Interviewer: The target is a DUF6630 family protein from Metabacillus fastidiosus.

Target sequence: MDLYSKIIKEKIFSVKEAEEAFDYLNDNYYVAYIDWKLDFEDVVYNLNLLLHKLGYEQLELRDNDDLLGEEAIEYIAKYINNENWECISIDVDTDGLYIGIVNLRHIEELEKAVEQLGYKLYRY

Starting nanobody sequence: DVQLVESGGGLVQAGGSLGLSCAASGTSMKRYKVGWYRQAPGKQREMVATSFFYGRKTYADSAKGRFTISRDNAKNTVYLQMNSLKPEDTAVYYCNYEQRSSKDGDYEYWGQGTQVTVSS

A model of the two together, with the target as the first chain:
Amino acid sequence: MDLYSKIIKEKIFSVKEAEEAFDYLNDNYYVAYIDWKLDFEDVVYNLNLLLHKLGYEQLELRDNDDLLGEEAIEYIAKYINNENWECISIDVDTDGLYIGIVNLRHIEELEKAVEQLGYKLYRY
Amino acid sequence: DVQLVESGGGLVQAGGSLGLSCAASGTSMKRYKVGWYRQAPGKQREMVATSFFYGRKTYADSAKGRFTISRDNAKNTVYLQMNSLKPEDTAVYYCNYEQRSSKDGDYEYWGQGTQVTVSS
Repeated sequence: MDLYSKIIKEKIFSVKEAEEAFDYLNDNYYVAYIDWKLDFEDVVYNLNLLLHKLGYEQLELRDNDDLLGEEAIEYIAKYINNENWECISIDVDTDGLYIGIVNLRHIEELEKAVEQLGYKLYRY
Repeated sequence: DVQLVESGGGLVQAGGSLGLSCAASGTSMKRYKVGWYRQAPGKQREMVATSFFYGRKTYADSAKGRFTISRDNAKNTVYLQMNSLKPEDTAVYYCNYEQRSSKDGDYEYWGQGTQVTVSS
């Protein structure tokens, strides 16, 4: 996850470069884009792509039709988070969020980098 | 049937403030993404600010720090407070309500628009 945080930081140097950087991160399963109305099953599927990239066990969660987008993320994050890793999102002022699973020792540096671009990082 | 009524538009001098509101009838806004969009002559309609039902808000770069979206679910109304207005903010402002239904697909509604004109 040092590599994960370094890739995010290195690719986000300007607002003009932000879309290219997030496309690269998404294409390589370092983050997943979760739309505001994506249903629960699809949010789980996307987070499982990130877990697979990290070599972690897949989540098997009971479907929940009432939870969409960010609400689903907040619920599912409780099954991912631990003392070493945290589910985060990066809000680039679109309808969705870029979700990542990052090592806690790098999260403050990542948050500063994201905020320098004028974006927000949310922790779950 | 669902109706959206914008109000609060008008003529204001640069540096001034203006408050817009959009009241919905025929539906409850509780599970809607609601937002404000604008269109200037010869330009494409662009997002200004969005409020999601779970509390998140987003703003276009041109609006950040000057505009504030808020919602009042009890009054079924979304607001846009616009401060430090510039001539470039001159446009027709539209409210938009969008909801995902797991059973019936998406619902989307637009208001008719309210003119905001900022003079220098």

Designer: The structures and binding changes here are all computed predictions, not laboratory measurements.

Interviewer: Is K33Y, in the binder's CDR1, likely to strengthen binding?

Designer: No, it is predicted to weaken it. Binder Lys33 lies against target Trp36 and forms a salt bridge with target Asp95. Tyrosine lacks the charge for that bridge, which may be why the variant has no reliable placement on the target. The starting design remains the parent sequence.

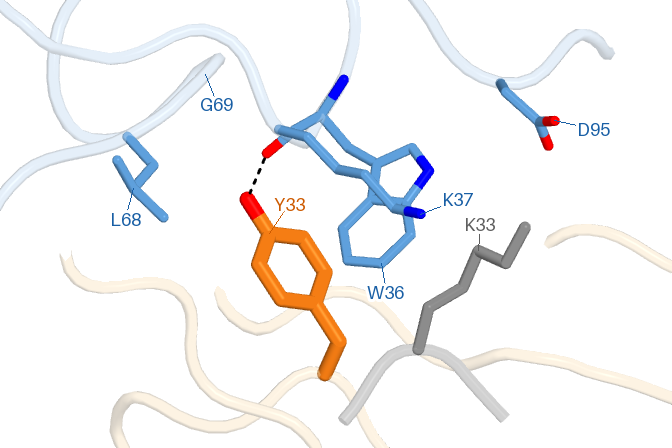
K33Y, with the old side chain gray, the new one orange, and target residues including Trp36 and Asp95 blue. These views use one predicted model apiece and draw its polar contacts as dashes; the description keeps to bonds found in a majority of the models.

Interviewer: Would T58V in CDR2, together with S102K in CDR3, tighten or loosen the grip on the target?

Designer: Tighten it, by the prediction. Binder Ser102 has no lasting contact, whereas lysine rests against target Asp39 and forms salt bridges with target Glu41, Asp63 and Asp65. Binder position 58 touches target Asp93 as either threonine or valine. A positive charge entering an acidic patch is the tempting explanation, but this trial cannot divide the credit. Both substitutions join the parent sequence.

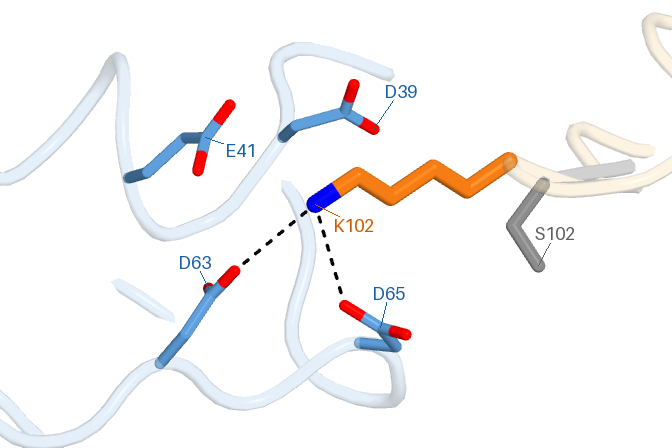
S102K beside target Asp39, Glu41, Asp63 and Asp65.

Interviewer: What would you expect R31N, in CDR1, to do to binding strength, if anything?

Designer: I would expect it to weaken binding greatly. Binder Arg31 hydrogen-bonds to the backbone of target Asp66 and pairs with target Glu71. Asparagine, shorter and uncharged, presumably cannot do both jobs, and no convincing complex emerges. Arginine stays.

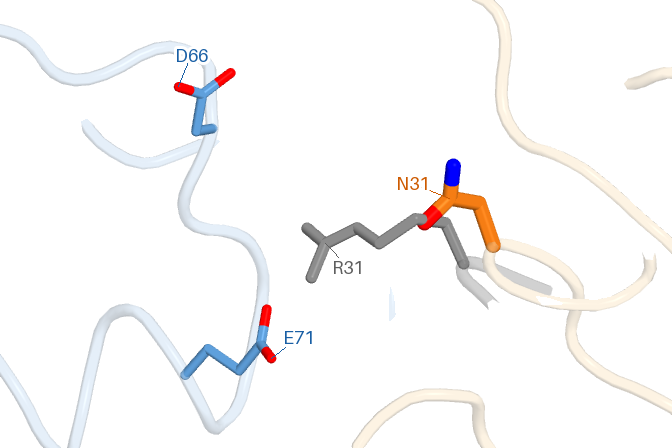
R31N with target Asp66 and Glu71.

Interviewer: Is S101T, in CDR3, neutral as far as binding goes?

Designer: No, it is predicted to be detrimental. Neither serine nor threonine keeps hold of the target here, so the contacts do not explain the loss. The parent sequence keeps serine.

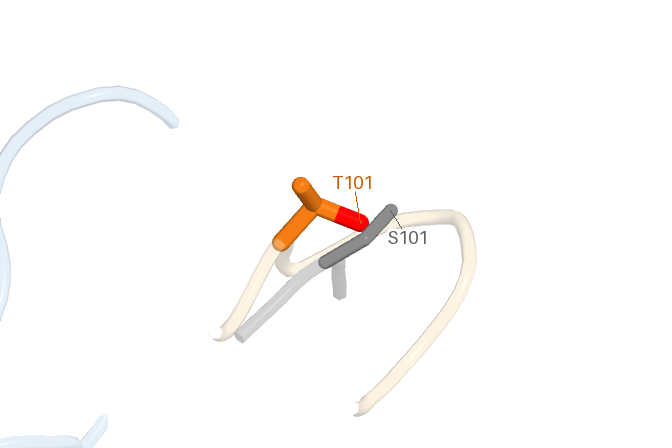
S101T, with no target residue near enough to be drawn.

Interviewer: Is R31Y, combined with F53L in CDR2, likely to strengthen binding?

Designer: No, modelled binding is weaker. Tyrosine gives up the arginine's links to target Asp66 and Glu71 and finds no stable replacement. Binder Phe53 touches target Trp36 and Leu68, while leucine retains only the tryptophan. Elsewhere, binder Tyr54 gains contact with target Glu71 and binder Arg56 pairs with target Glu70, but binder Arg100 loses target Leu68. Either substitution could be responsible, and neither is kept.

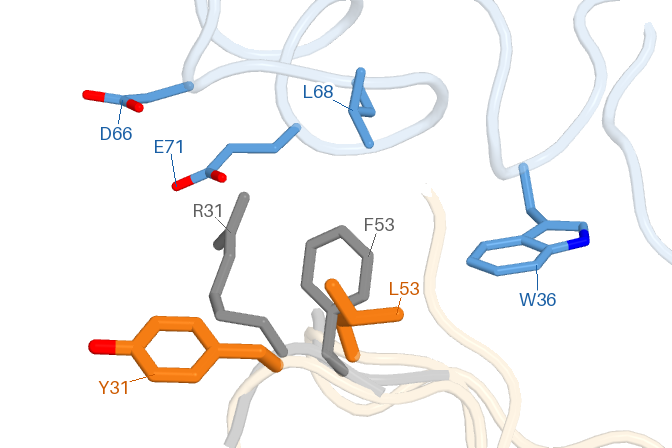
F53L and R31Y among target Trp36, Asp66, Leu68 and Glu71.

Interviewer: Would Q99Y, in CDR3, tighten or loosen the grip?

Designer: Loosen it sharply, the prediction says. Binder Gln99 only grazes target Trp36, yet with tyrosine the binder cannot be placed with confidence. So faint a contact does not account for the result, though the bulkier ring might disturb the loop. Glutamine stays.

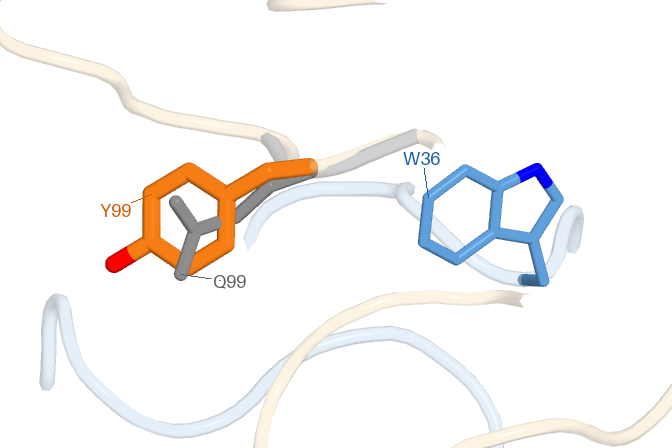
Q99Y laid onto the earlier design's pose, near target Trp36.

Interviewer: What effect, if any, would you expect from K102Y?

Designer: Much weaker predicted binding. Binder Lys102 sits against target Asp39 and pairs with target Glu41, Asp63 and Asp65, whereas the tyrosine variant has no dependable binding arrangement. This supports the idea that the acidic patch favors a positive charge over uncharged serine or tyrosine. Lysine is retained.

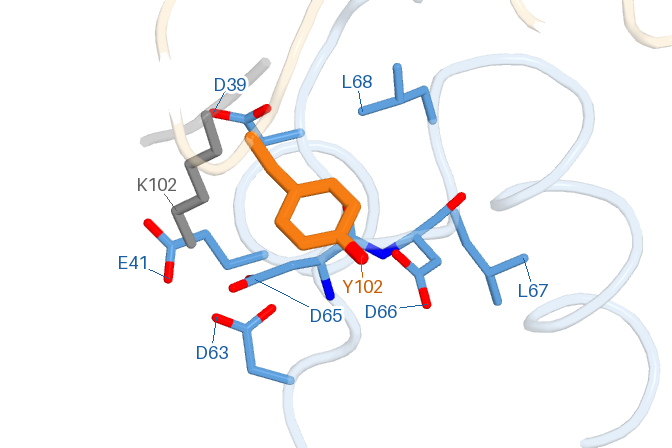
K102Y laid onto the earlier design's pose, with target residues including Asp39, Glu41, Asp63 and Asp65.

Interviewer: Is R100Y, also in CDR3, a neutral substitution?

Designer: No, it is computed to be beneficial. In the parent sequence, Arg100 lies against target Lys37 and Leu68 and forms a salt bridge with target Asp39. Tyrosine keeps the first two contacts, and both presses against and hydrogen-bonds to the aspartate. Its rigid ring may fit this surface better, while removing a positive charge from beside the target's lysine. R100Y is carried forward.

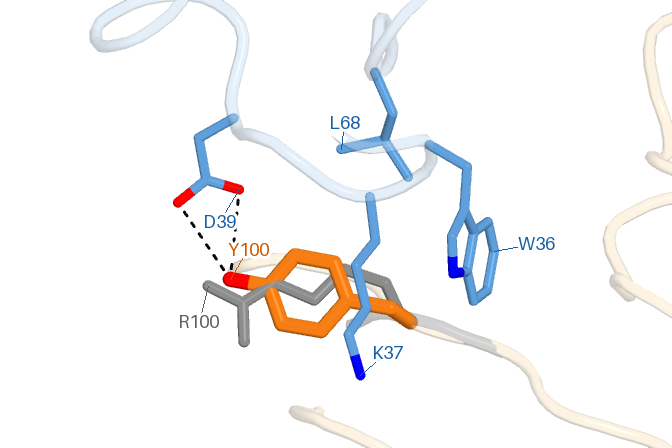
R100Y with target Trp36, Lys37, Asp39 and Leu68.

Interviewer: Is R56P, in CDR2, likely to strengthen binding?

Designer: No, it is predicted to weaken it severely. Binder Arg56 forms a salt bridge with target Asp91, rests on target Leu97 and hydrogen-bonds to the backbone of target Thr94 and Asp95. Proline has neither charge nor hydrogen-bond donors, and may also distort the loop. The variant yields no trustworthy complex and is dropped.

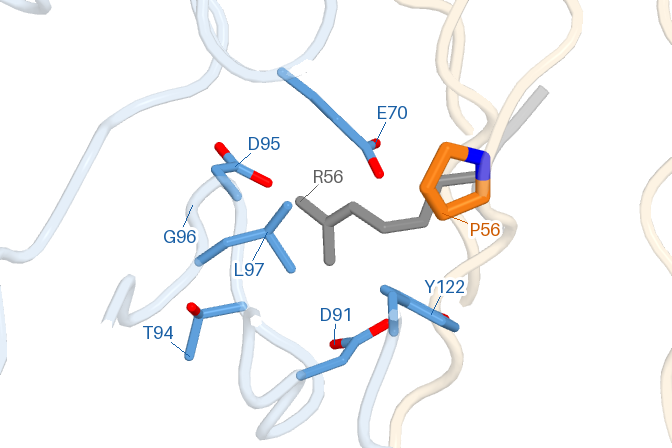
R56P laid onto the earlier design's pose, with target residues including Asp91, Thr94, Asp95 and Leu97.

Interviewer: Would R56K tighten or loosen the grip?

Designer: Loosen it greatly in the prediction, again leaving the binder's placement uncertain. Lysine preserves the charge, so charge alone seems insufficient. Arginine's longer side chain ends in a flat group with several donors, which probably lets it engage target Asp91 and the target backbone at once. The parent sequence is unchanged.

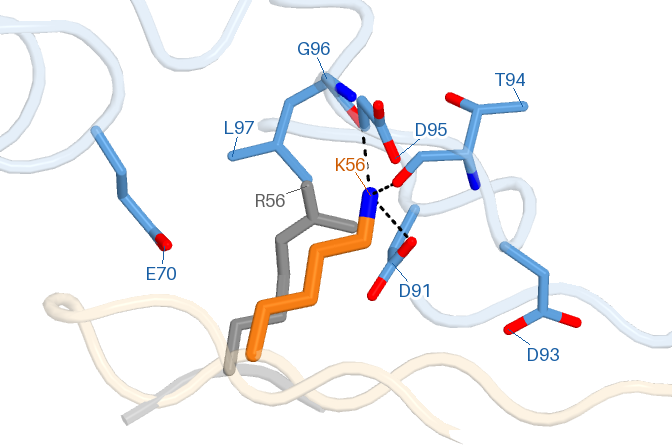
R56K with target residues including Asp91, Thr94, Asp95 and Leu97.

Interviewer: What would you expect V58A to do to binding strength?

Designer: I would expect it to strengthen binding. Alanine touches target Asp93 just as valine does, but its neighbors gain contacts. The backbone of binder Tyr59 hydrogen-bonds to that aspartate, binder framework residue Lys64 settles against it, and binder Arg56 reaches target Tyr122. The smaller side chain may let this stretch sit closer. V58A enters the parent sequence.

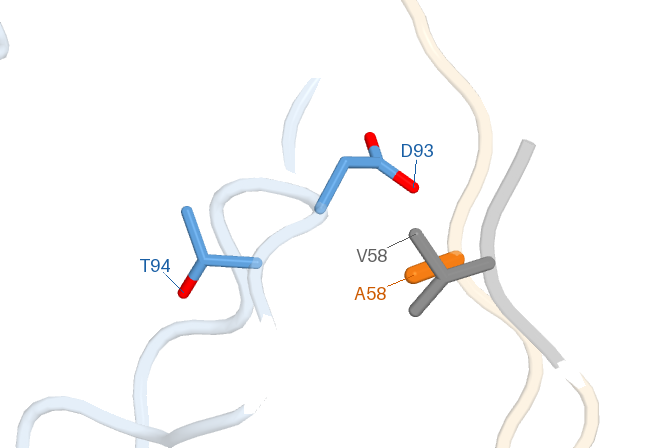
V58A beside target Asp93 and Thr94.

Interviewer: Is Y54L, in CDR2, neutral for binding?

Designer: No, the modelled effect is detrimental. Binder Tyr54 contacts target Trp36, Glu70 and Glu71, while leucine keeps only the glutamates. Binder Tyr100 also loses its packing and hydrogen bond with target Asp39. The ring's reach to the tryptophan may help seat the wider interface. Tyrosine stays.

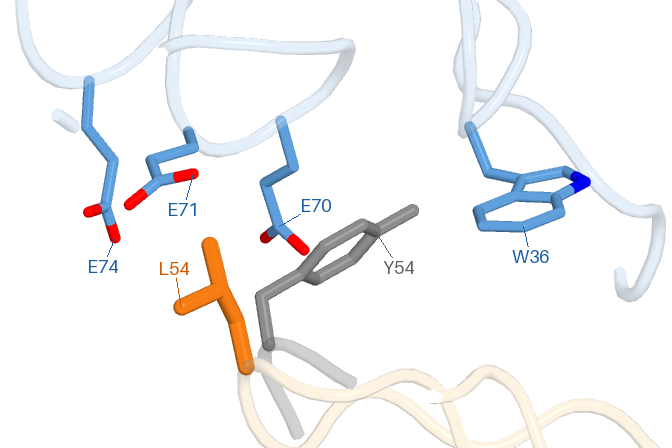
Y54L with target Trp36, Glu70, Glu71 and Glu74.

Interviewer: Is F52N, in the same loop, likely to strengthen binding?

Designer: No, predicted binding is far weaker. Binder Phe52 lies against target Trp36 and Asp95, and with asparagine no bound arrangement is well supported. A small polar amide probably cannot replace the broad nonpolar face offered to the tryptophan. The substitution is discarded.

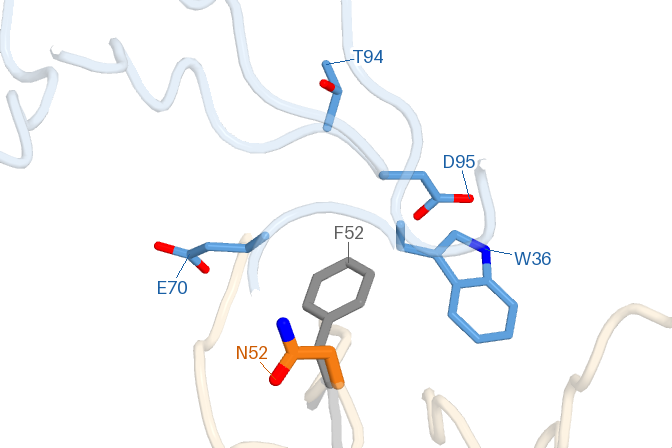
F52N laid onto the earlier design's pose, with target Trp36, Glu70, Thr94 and Asp95.

Interviewer: Would R31N together with A58V tighten or loosen the grip?

Designer: Loosen it a great deal, as modelled. Asparagine loses the arginine's bonds to target Asp66 and Glu71. Valine touches target Thr94 as well as Asp93, but binder Tyr59 loses its backbone hydrogen bond to that aspartate. Binder Phe53 also leaves target Trp36, and binder Tyr100 no longer hydrogen-bonds to target Asp39, although binder Arg56 gains a salt bridge with target Glu70. Earlier trials disfavor each substitution separately, so both plausibly contribute. Neither is kept.

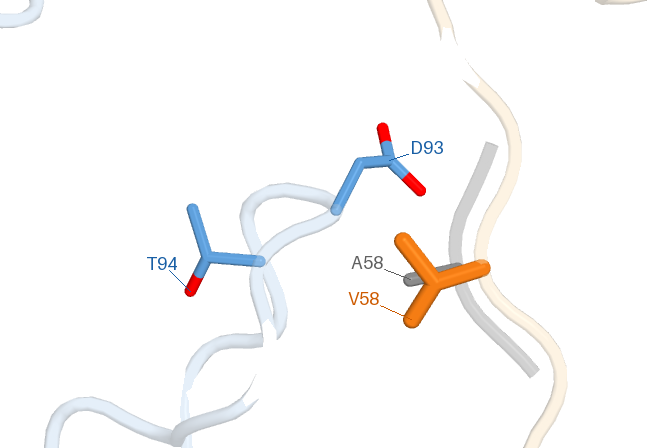
A58V beside target Asp93 and Thr94.

Interviewer: What would you expect from R56Q combined with E98K in CDR3?

Designer: A large drop in predicted binding, with no credible docked structure. Glutamine cannot reproduce the salt bridge from binder Arg56 to target Asp91, and may fall short of its other partners. Binder Glu98 rests on target Trp36 and pairs with target Lys37, so lysine there would probably bring like charges together. Since E98K never appears alone, its share is unknown. The parent sequence stands.

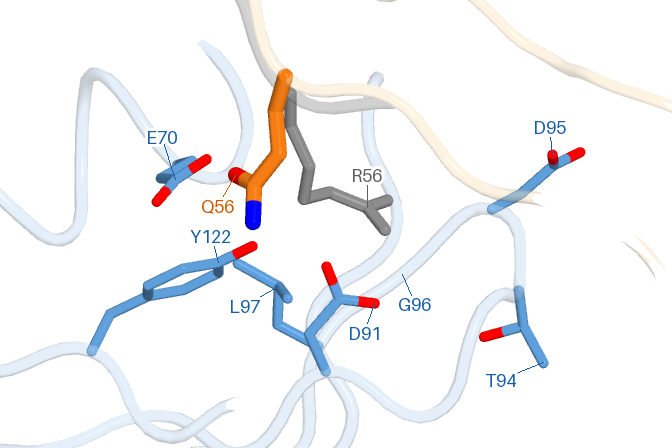
R56Q laid onto the earlier design's pose, with target residues including Asp91, Thr94, Asp95, Leu97 and Tyr122.

Interviewer: Which design comes out best overall?

Designer: The one carrying T58A, reached by way of valine, with R100Y and S102K. It is predicted to bind far better than the starting design, with moderate confidence in its modelled interface.

Final sequence: DVQLVESGGGLVQAGGSLGLSCAASGTSMKRYKVGWYRQAPGKQREMVATSFFYGRKAYADSAKGRFTISRDNAKNTVYLQMNSLKPEDTAVYYCNYEQYSKKDGDYEYWGQGTQVTVSS

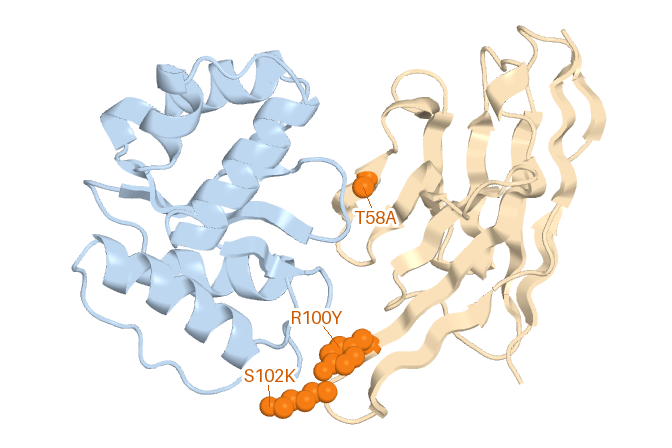
The whole final complex, with the target pale blue, the binder pale orange, and side chains that differ from the start as orange spheres.

Interviewer: What does this target want from a binder?

Designer: The predictions favor aromatic rings around target Trp36, with positive side chains reaching the surrounding acidic residues. Binder Phe52, Phe53 and Tyr54 supply the rings, though the case for Phe53 is less direct. Binder Arg31 pairs with target Glu71, binder Lys33 with target Asp95, and binder Lys102 with target Glu41, Asp63 and Asp65. Binder position 56 favors arginine specifically, engaging target Asp91 and the nearby backbone.

Around target Lys37 the preference shifts. Binder Glu98 and Asp106 provide negative partners, though neither is tested alone, and tyrosine outperforms arginine at binder position 100. At binder position 58, alanine is favored over valine, apparently letting binder Tyr59 and Lys64 approach target Asp93.

The predictions argue against removing the positive charges at binder positions 31, 33, 56 and 102, or trading the CDR2 rings for smaller side chains. They also disfavor tyrosine at binder position 99 and threonine at 101, so a residue with little target contact is not necessarily free to change.